Q: A lone phenylalanine stands out among the aliphatic and polar side chains of this site on FlgB, a flagellar basal body rod protein from Actinomycetota. The binder is a 91-residue miniprotein.

The target reads: MNAIGDTTMRGLEYALDGMKARMDVHANNLTNANTPGFRSARVDFESNLKQALASRDKDLDRTPGPQVKNAMGLADAQGNTVSLETEMTELMKANLMQRTLVNAYNFKVGVLRAAITGR

The starting binder reads: SVNFIDTFERARERAEESGDDELADFIEIVFIILLDDDNPEVEEILESAEPPAEADGDPDDPAVQLARVLRQILALPEGDAESIAEALARV

This is the structural model for those sequences.
Amino acid sequence: MNAIGDTTMRGLEYALDGMKARMDVHANNLTNANTPGFRSARVDFESNLKQALASRDKDLDRTPGPQVKNAMGLADAQGNTVSLETEMTELMKANLMQRTLVNAYNFKVGVLRAAITGR
Amino acid sequence: SVNFIDTFERARERAEESGDDELADFIEIVFIILLDDDNPEVEEILESAEPPAEADGDPDDPAVQLARVLRQILALPEGDAESIAEALARV
């Protein structure tokens, strides 16, 4: 029997997928920082995931997956909305948040393994 | 005393005060994931243990890393949302 619940694993998987998508999008924005007409994008997922996890049913299958959306920013003279500072900051933030999720999972697993072994 | 549960709540509140609702939602998601499935062993530790200080802990220990992030959020000045990522990057 799995000591970690199905909701925990699916919630973690959703959040990790969202973080990966977010990092990919910000990396793509950075690659296009000088592309005329390029409009930066972002990935939002935390609000939907939080709402799903707080609900009685915890039905992640009916929760929209992480969605790529246009970011709202001022276009430069070339029609490009990328801010290098913003994209680098968001990429670093997403990377740290991803590591935090993994550390939270490992913390939980470690506690539960100790309890199961009686040590 | 200050335990993990209190520290998570304080960090969530600071993120909201700084205007970073995305970070506040993230902190709440981490908290929910930790307490999900009604595991009294996990809940007991989160209620009783003080988050370890960075200087006293193994840097590869997940509890030390969680405490580090939470404390960095708590150290942010009110209304300085742009510096949250800078504070986290100094880790």

How do they meet?

A: All structures and binding outcomes here are computed, and none has been tested by experiment. That phenylalanine, target Phe107, lies against binder Leu34, Ile45, Leu46, Pro62, Ala63 and Leu66. The binder's second helix also crosses a hydrophobic patch and reaches charged residues beside it. Each mutant is compared with the parent, the best design so far.

Q: What does aspartate in place of binder Glu28 do?

A: It gives a predicted gain and becomes the parent. Both acids pack against target Lys50 and form a salt bridge with it. Elsewhere, binder Val30 picks up target Thr100 and binder Ile84 picks up target Leu96, so the shorter acid may let the binder settle closer.

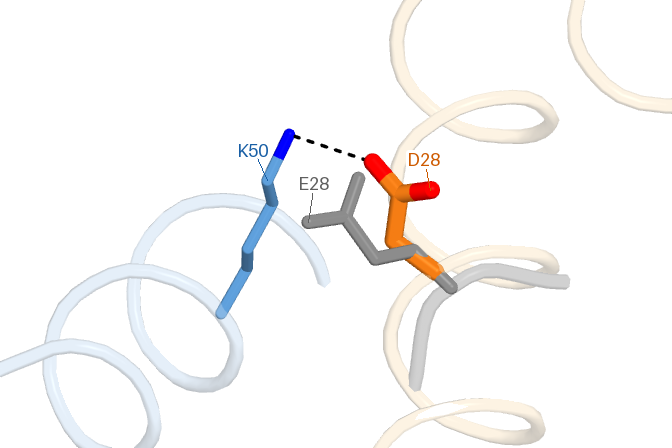
Aspartate in place of Glu28 beside target Lys50, with the old side chain gray, the new one orange and target residues blue. Only one of the repeated predictions is pictured each time, with dashes for its possible hydrogen bonds; the description keeps to bonds found in a majority of the models.

Q: And aspartate in place of Asn39?

A: This mutant is predicted to bind worse. The loop asparagine only grazes target Val111, whereas aspartate pairs with target Lys108 and touches Leu112. But binder Leu34 and Val42 leave target Phe107, and binder Ile33 leaves target Leu12, which may cost more than the salt bridge repays.

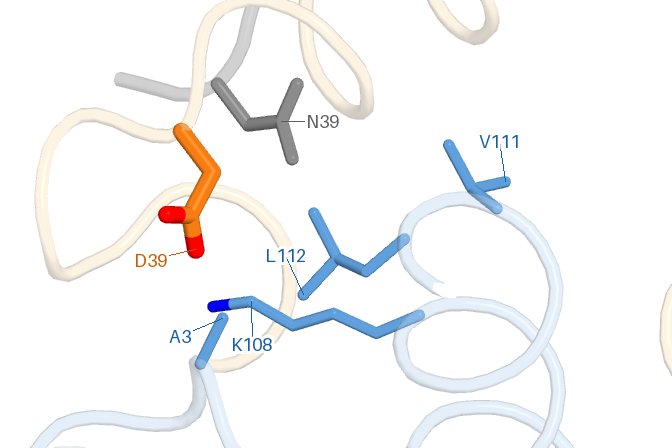
Aspartate in place of Asn39, with target Lys108, Val111 and Leu112.

Q: Valine in place of Phe26?

A: Predicted binding is essentially unchanged, so the parent stays. The ring on the second helix covers target Met19, Met97, Thr100 and Leu101. Valine keeps Met97 and Leu101 and adds Glu46, suggesting that a smaller hydrophobic group suffices.

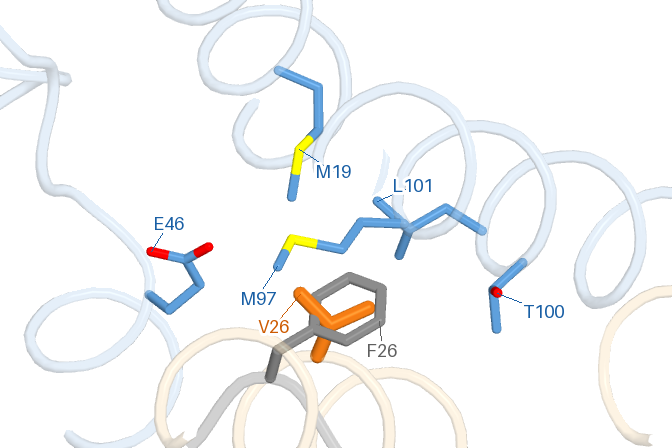
Valine in place of Phe26, with target Met19, Met97, Thr100 and Leu101.

Q: What about leucine in place of Asp36?

A: The prediction hardly moves. This loop aspartate hydrogen-bonds to target Thr8 and pairs with Lys58. Leucine simply packs against both, and its backbone bonds to target Lys108, so the acid appears replaceable.

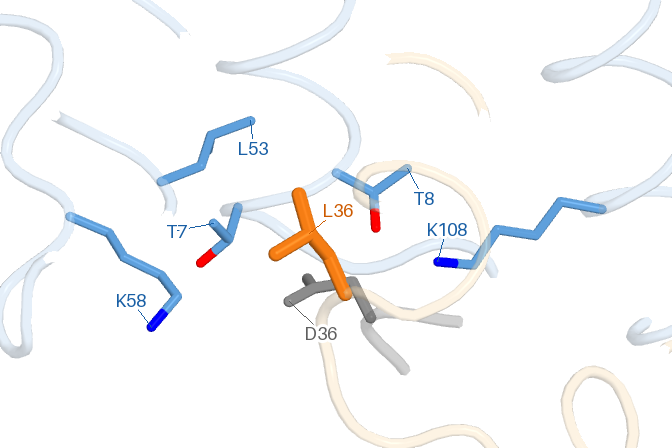
Leucine in place of Asp36, with target Thr7, Thr8, Lys58 and Lys108.

Q: How does tyrosine in place of Glu22 fare?

A: It brings a predicted loss. The glutamate, on the second helix, sits close to the like charges of target Asp44 and Glu46. Tyrosine removes that repulsion and hydrogen-bonds to target Arg42 and Asp44, which looks favorable. The cost may lie farther off, where binder Val30, Ile33 and Gln65 lose their packing on the target.

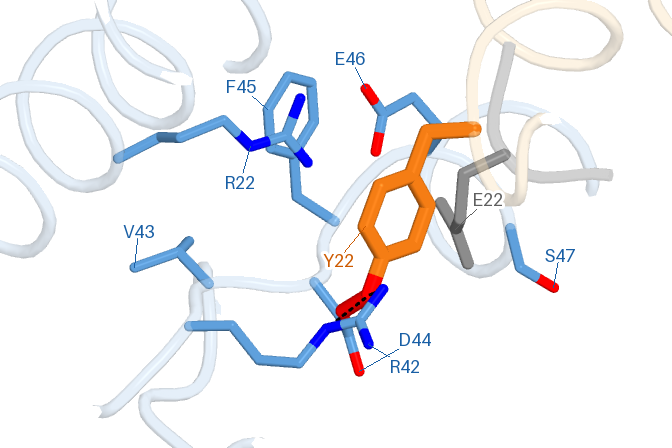
Tyrosine in place of Glu22, with target Arg22, Arg42, Asp44 and Glu46.

Q: Lysine in place of Ala75?

A: The predicted loss is large, and the binder shifts on the target. Alanine, on the fourth helix, merely brushes target Leu96, and lysine merely brushes Asn103. These faint contacts don't explain the result, though a long charged side chain may not fit the original arrangement.

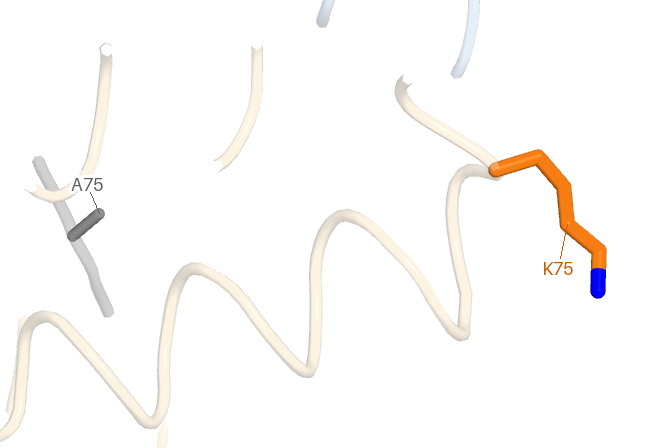
Lysine in place of Ala75, with the old binder laid onto the new pose and no target residue near enough to draw.

Q: Alanine in place of Val30, together with phenylalanine in place of Asp37?

A: The pair is predicted to bind far worse. Valine rests on target Thr100, which alanine scarcely reaches. The loop aspartate bonds to the backbone of target Gly5 and pairs with Lys108, and phenylalanine can do neither. Binder Val42 and Ile45 also leave target Phe107. Either substitution could be responsible.

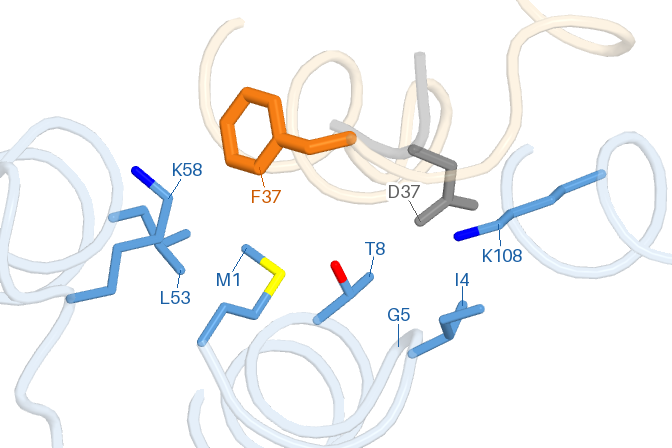
Phenylalanine in place of Asp37, with target Gly5, Thr8, Lys58 and Lys108.

Q: Alanine in place of Asp36, with threonine in place of Val69?

A: Together they yield a predicted gain, and this mutant is the new parent. Alanine gives up the polar links to target Thr8 and Lys58, keeps Thr7 and gains a backbone hydrogen bond to Lys108. On the fourth helix, valine touches target Asn103 and Ala104, while threonine lies against Leu96, Arg99 and Thr100. A small polar side chain may suit that mixed surface, but neither substitution is tested alone.

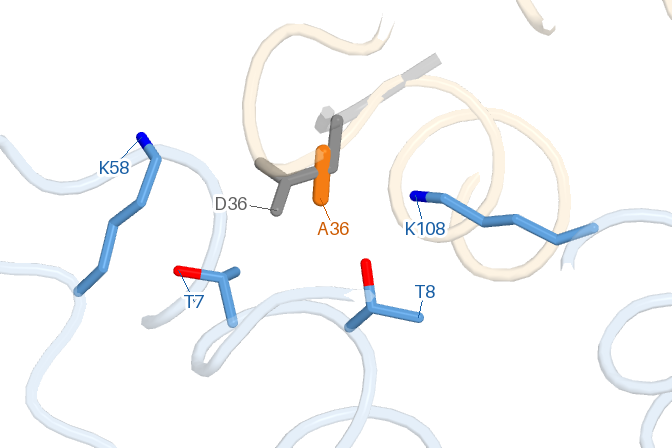
Alanine in place of Asp36, with target Thr7, Thr8, Lys58 and Lys108.

Q: Glycine in place of Ala63, plus serine in place of Arg90?

A: Binding is predicted to be worse. The alanine methyl sits on target Phe107, and glycine nearly loses touch with the ring. Neither residue at binder position 90 makes a lasting target contact. Lost packing or a loosened fourth helix is plausible, though the two effects can't be separated.

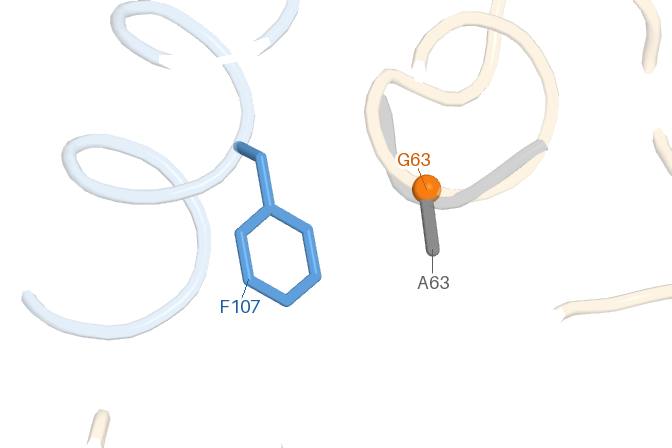
Glycine in place of Ala63, beside target Phe107.

Q: Tyrosine in place of Phe4?

A: There is no real predicted change. Either ring reaches from the first helix to target Phe107, and the hydroxyl finds no new target partner.

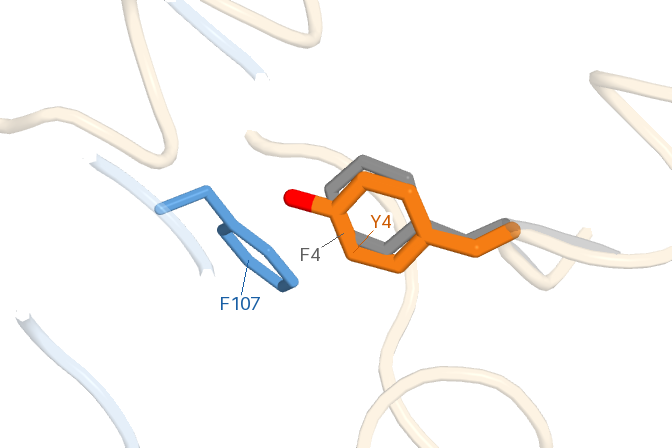
Tyrosine in place of Phe4, beside target Phe107.

Q: Asparagine in place of Glu22, combined with tryptophan in place of Thr69?

A: A large predicted loss follows, with a shifted pose. In this parent the glutamate forms salt bridges with target Arg22 and Arg42, whereas asparagine only packs on Glu46. Tryptophan keeps no stable target contact where threonine fitted against Leu96, Arg99 and Thr100. Lost charge, excess bulk or both may be to blame.

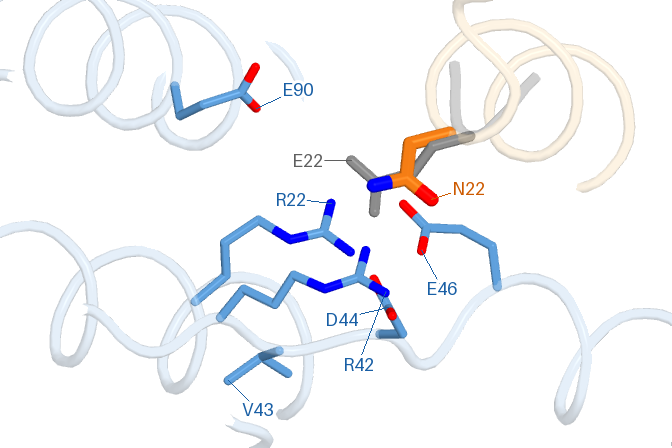
Asparagine in place of Glu22, with target Arg22, Arg42, Asp44 and Glu46.

Q: Valine in place of Ile29?

A: The mutant is predicted to bind about as well as the parent. Isoleucine packs from the second helix onto target Glu46, Leu49 and Lys50. Valine keeps the latter two and binder Phe26 takes up Glu46, perhaps compensating.

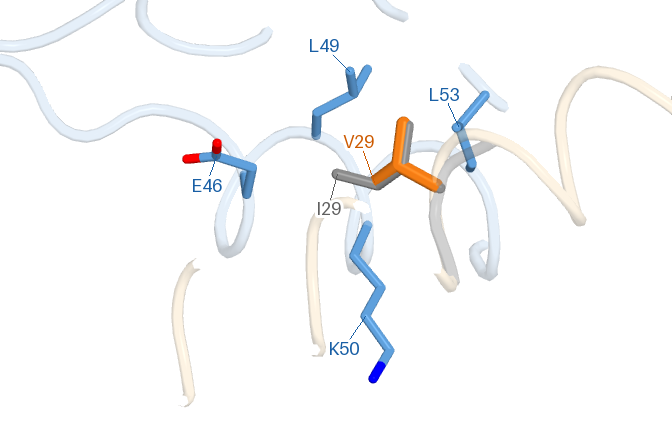
Valine in place of Ile29, with target Glu46, Leu49, Lys50 and Leu53.

Q: Glutamate back in place of Asp28, with valine in place of Ile84?

A: This comes out level in the predictions. The salt bridge to target Lys50 persists, and valine on the fourth helix touches target Thr89 as isoleucine does. Aspartate's earlier advantage may therefore depend on its surroundings, or be offset here by the valine.

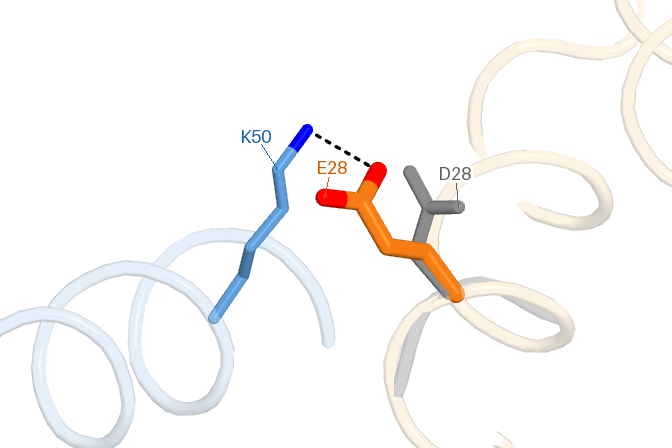
Glutamate in place of Asp28, beside target Lys50.

Q: Methionine in place of Ile73, and valine in place of Leu76?

A: The result is a predicted loss. On the fourth helix, methionine keeps isoleucine's contacts with target Leu96 and Thr100 and adds Met97. Valine, however, trades Leu96 for target Lys93, and binder Thr69 also leaves Leu96. Poorer coverage of that leucine is a possible cause, with neither substitution isolated.

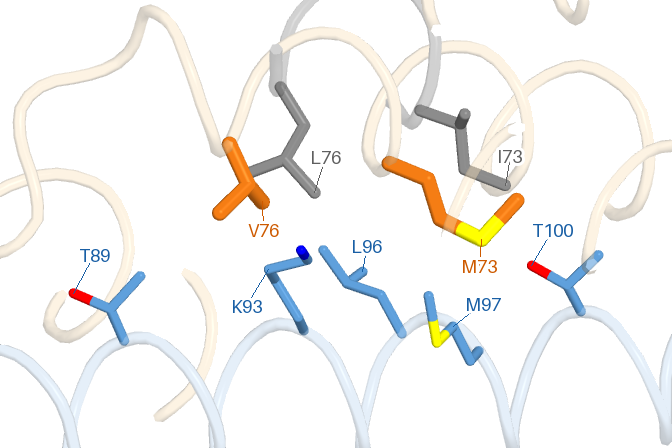
Methionine in place of Ile73 and valine in place of Leu76, with target Lys93, Leu96, Met97 and Thr100.

Q: Glutamate in place of Ile29?

A: It is predicted to bind far worse, and no reliable arrangement of the complex emerges. An acid where isoleucine sits would face greasy target Leu49 and negative Glu46, probably outweighing any attraction to Lys50. Since valine is tolerated, hydrophobic character seems to matter more than exact size.

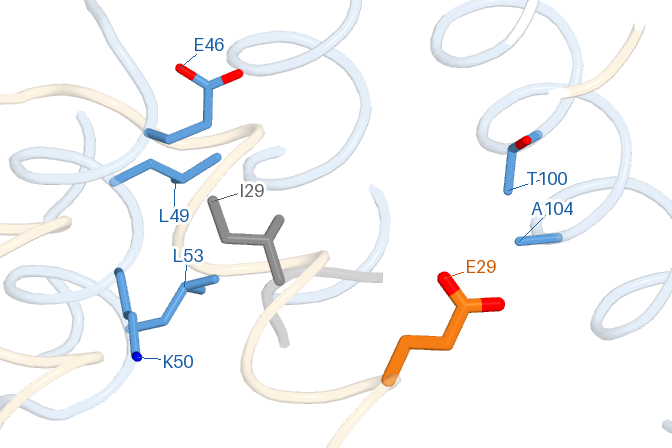
Glutamate in place of Ile29, laid onto the earlier design's pose, with target Glu46, Leu49, Lys50 and Leu53.

Q: Valine in place of Leu35?

A: Predicted binding holds steady. Both side chains, at the end of the second helix, only skim target Lys108, so little is at stake at the interface.

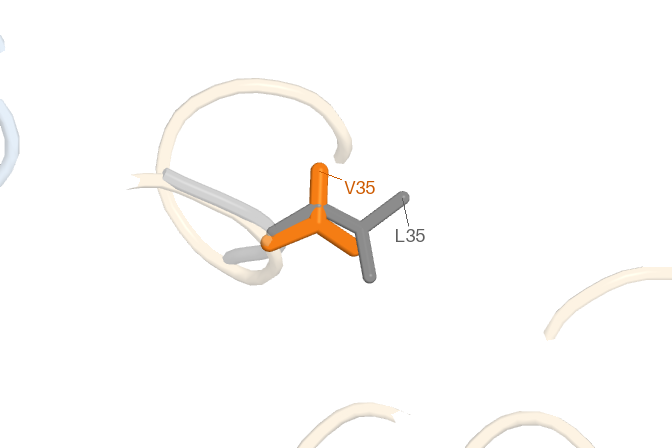
Valine in place of Leu35, with no target residue near enough to draw.

Q: Tyrosine in place of Phe26, alongside serine in place of Thr69?

A: Neither a gain nor a loss is predicted. Tyrosine keeps target Met19 and Met97, exchanges Thr100 and Leu101 for Phe45 and Glu46, and hydrogen-bonds to the Met97 backbone. Serine retains only target Thr100 from threonine's contacts. The substitutions may each be neutral, or may cancel.

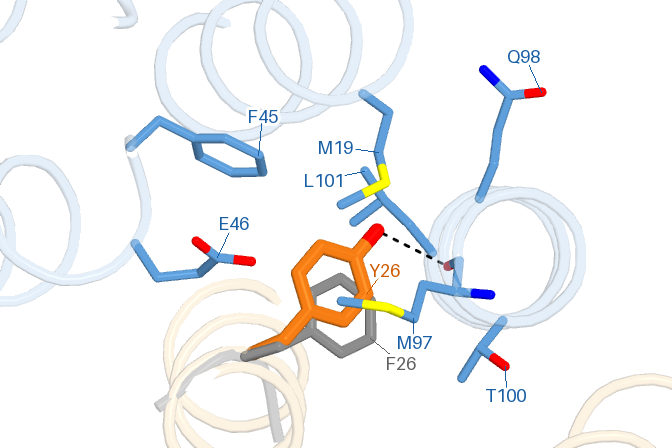
Tyrosine in place of Phe26, with target Met19, Phe45, Glu46 and Met97.

Q: Which design is best overall?

A: The one carrying Asp28, Ala36 and Thr69. It is predicted to bind far better than the start, with a confidently modelled interface.

Its sequence is: SVNFIDTFERARERAEESGDDELADFIDIVFIILLADDNPEVEEILESAEPPAEADGDPDDPAVQLARTLRQILALPEGDAESIAEALARV

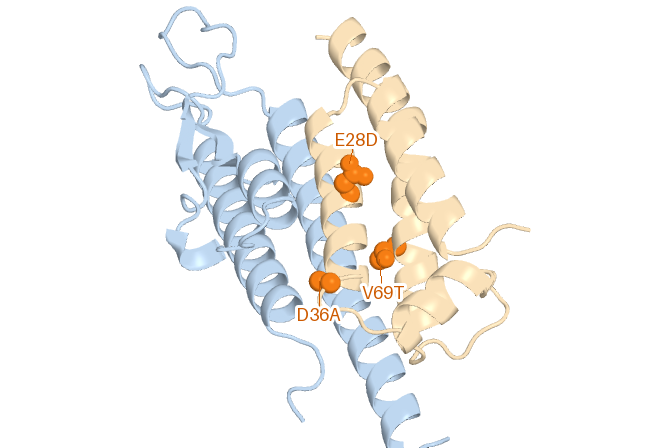
The final complex, with the target pale blue, the binder pale orange and side chains that differ from the start as orange spheres.

Q: So what does this target want from a binder?

A: The predictions favor hydrophobic cover for target Phe107, supplied by binder Phe4, Leu34, Ile45, Leu46, Pro62, Ala63 and Leu66, and for target Leu96, supplied by binder Thr69, Ile73 and Leu76. Binder position 29 needs a nonpolar side chain against target Leu49, while position 26 accepts valine or an aromatic ring. Small residues suit binder positions 36 and 69.

Around this core, the favored design keeps binder Glu22 by target Arg22 and Arg42, binder Asp25 and Asp28 by target Lys50, and binder Asp37 hydrogen-bonded to target Thr7 and Thr8.

The predictions argue against an acid at binder position 29 or 39, tyrosine at 22 and lysine at 75. Bulky rings at 37 or 69 and glycine at 63 are also suspect, though seen only in pairs. A new salt bridge or hydrogen bond seems a poor trade when hydrophobic packing is lost elsewhere.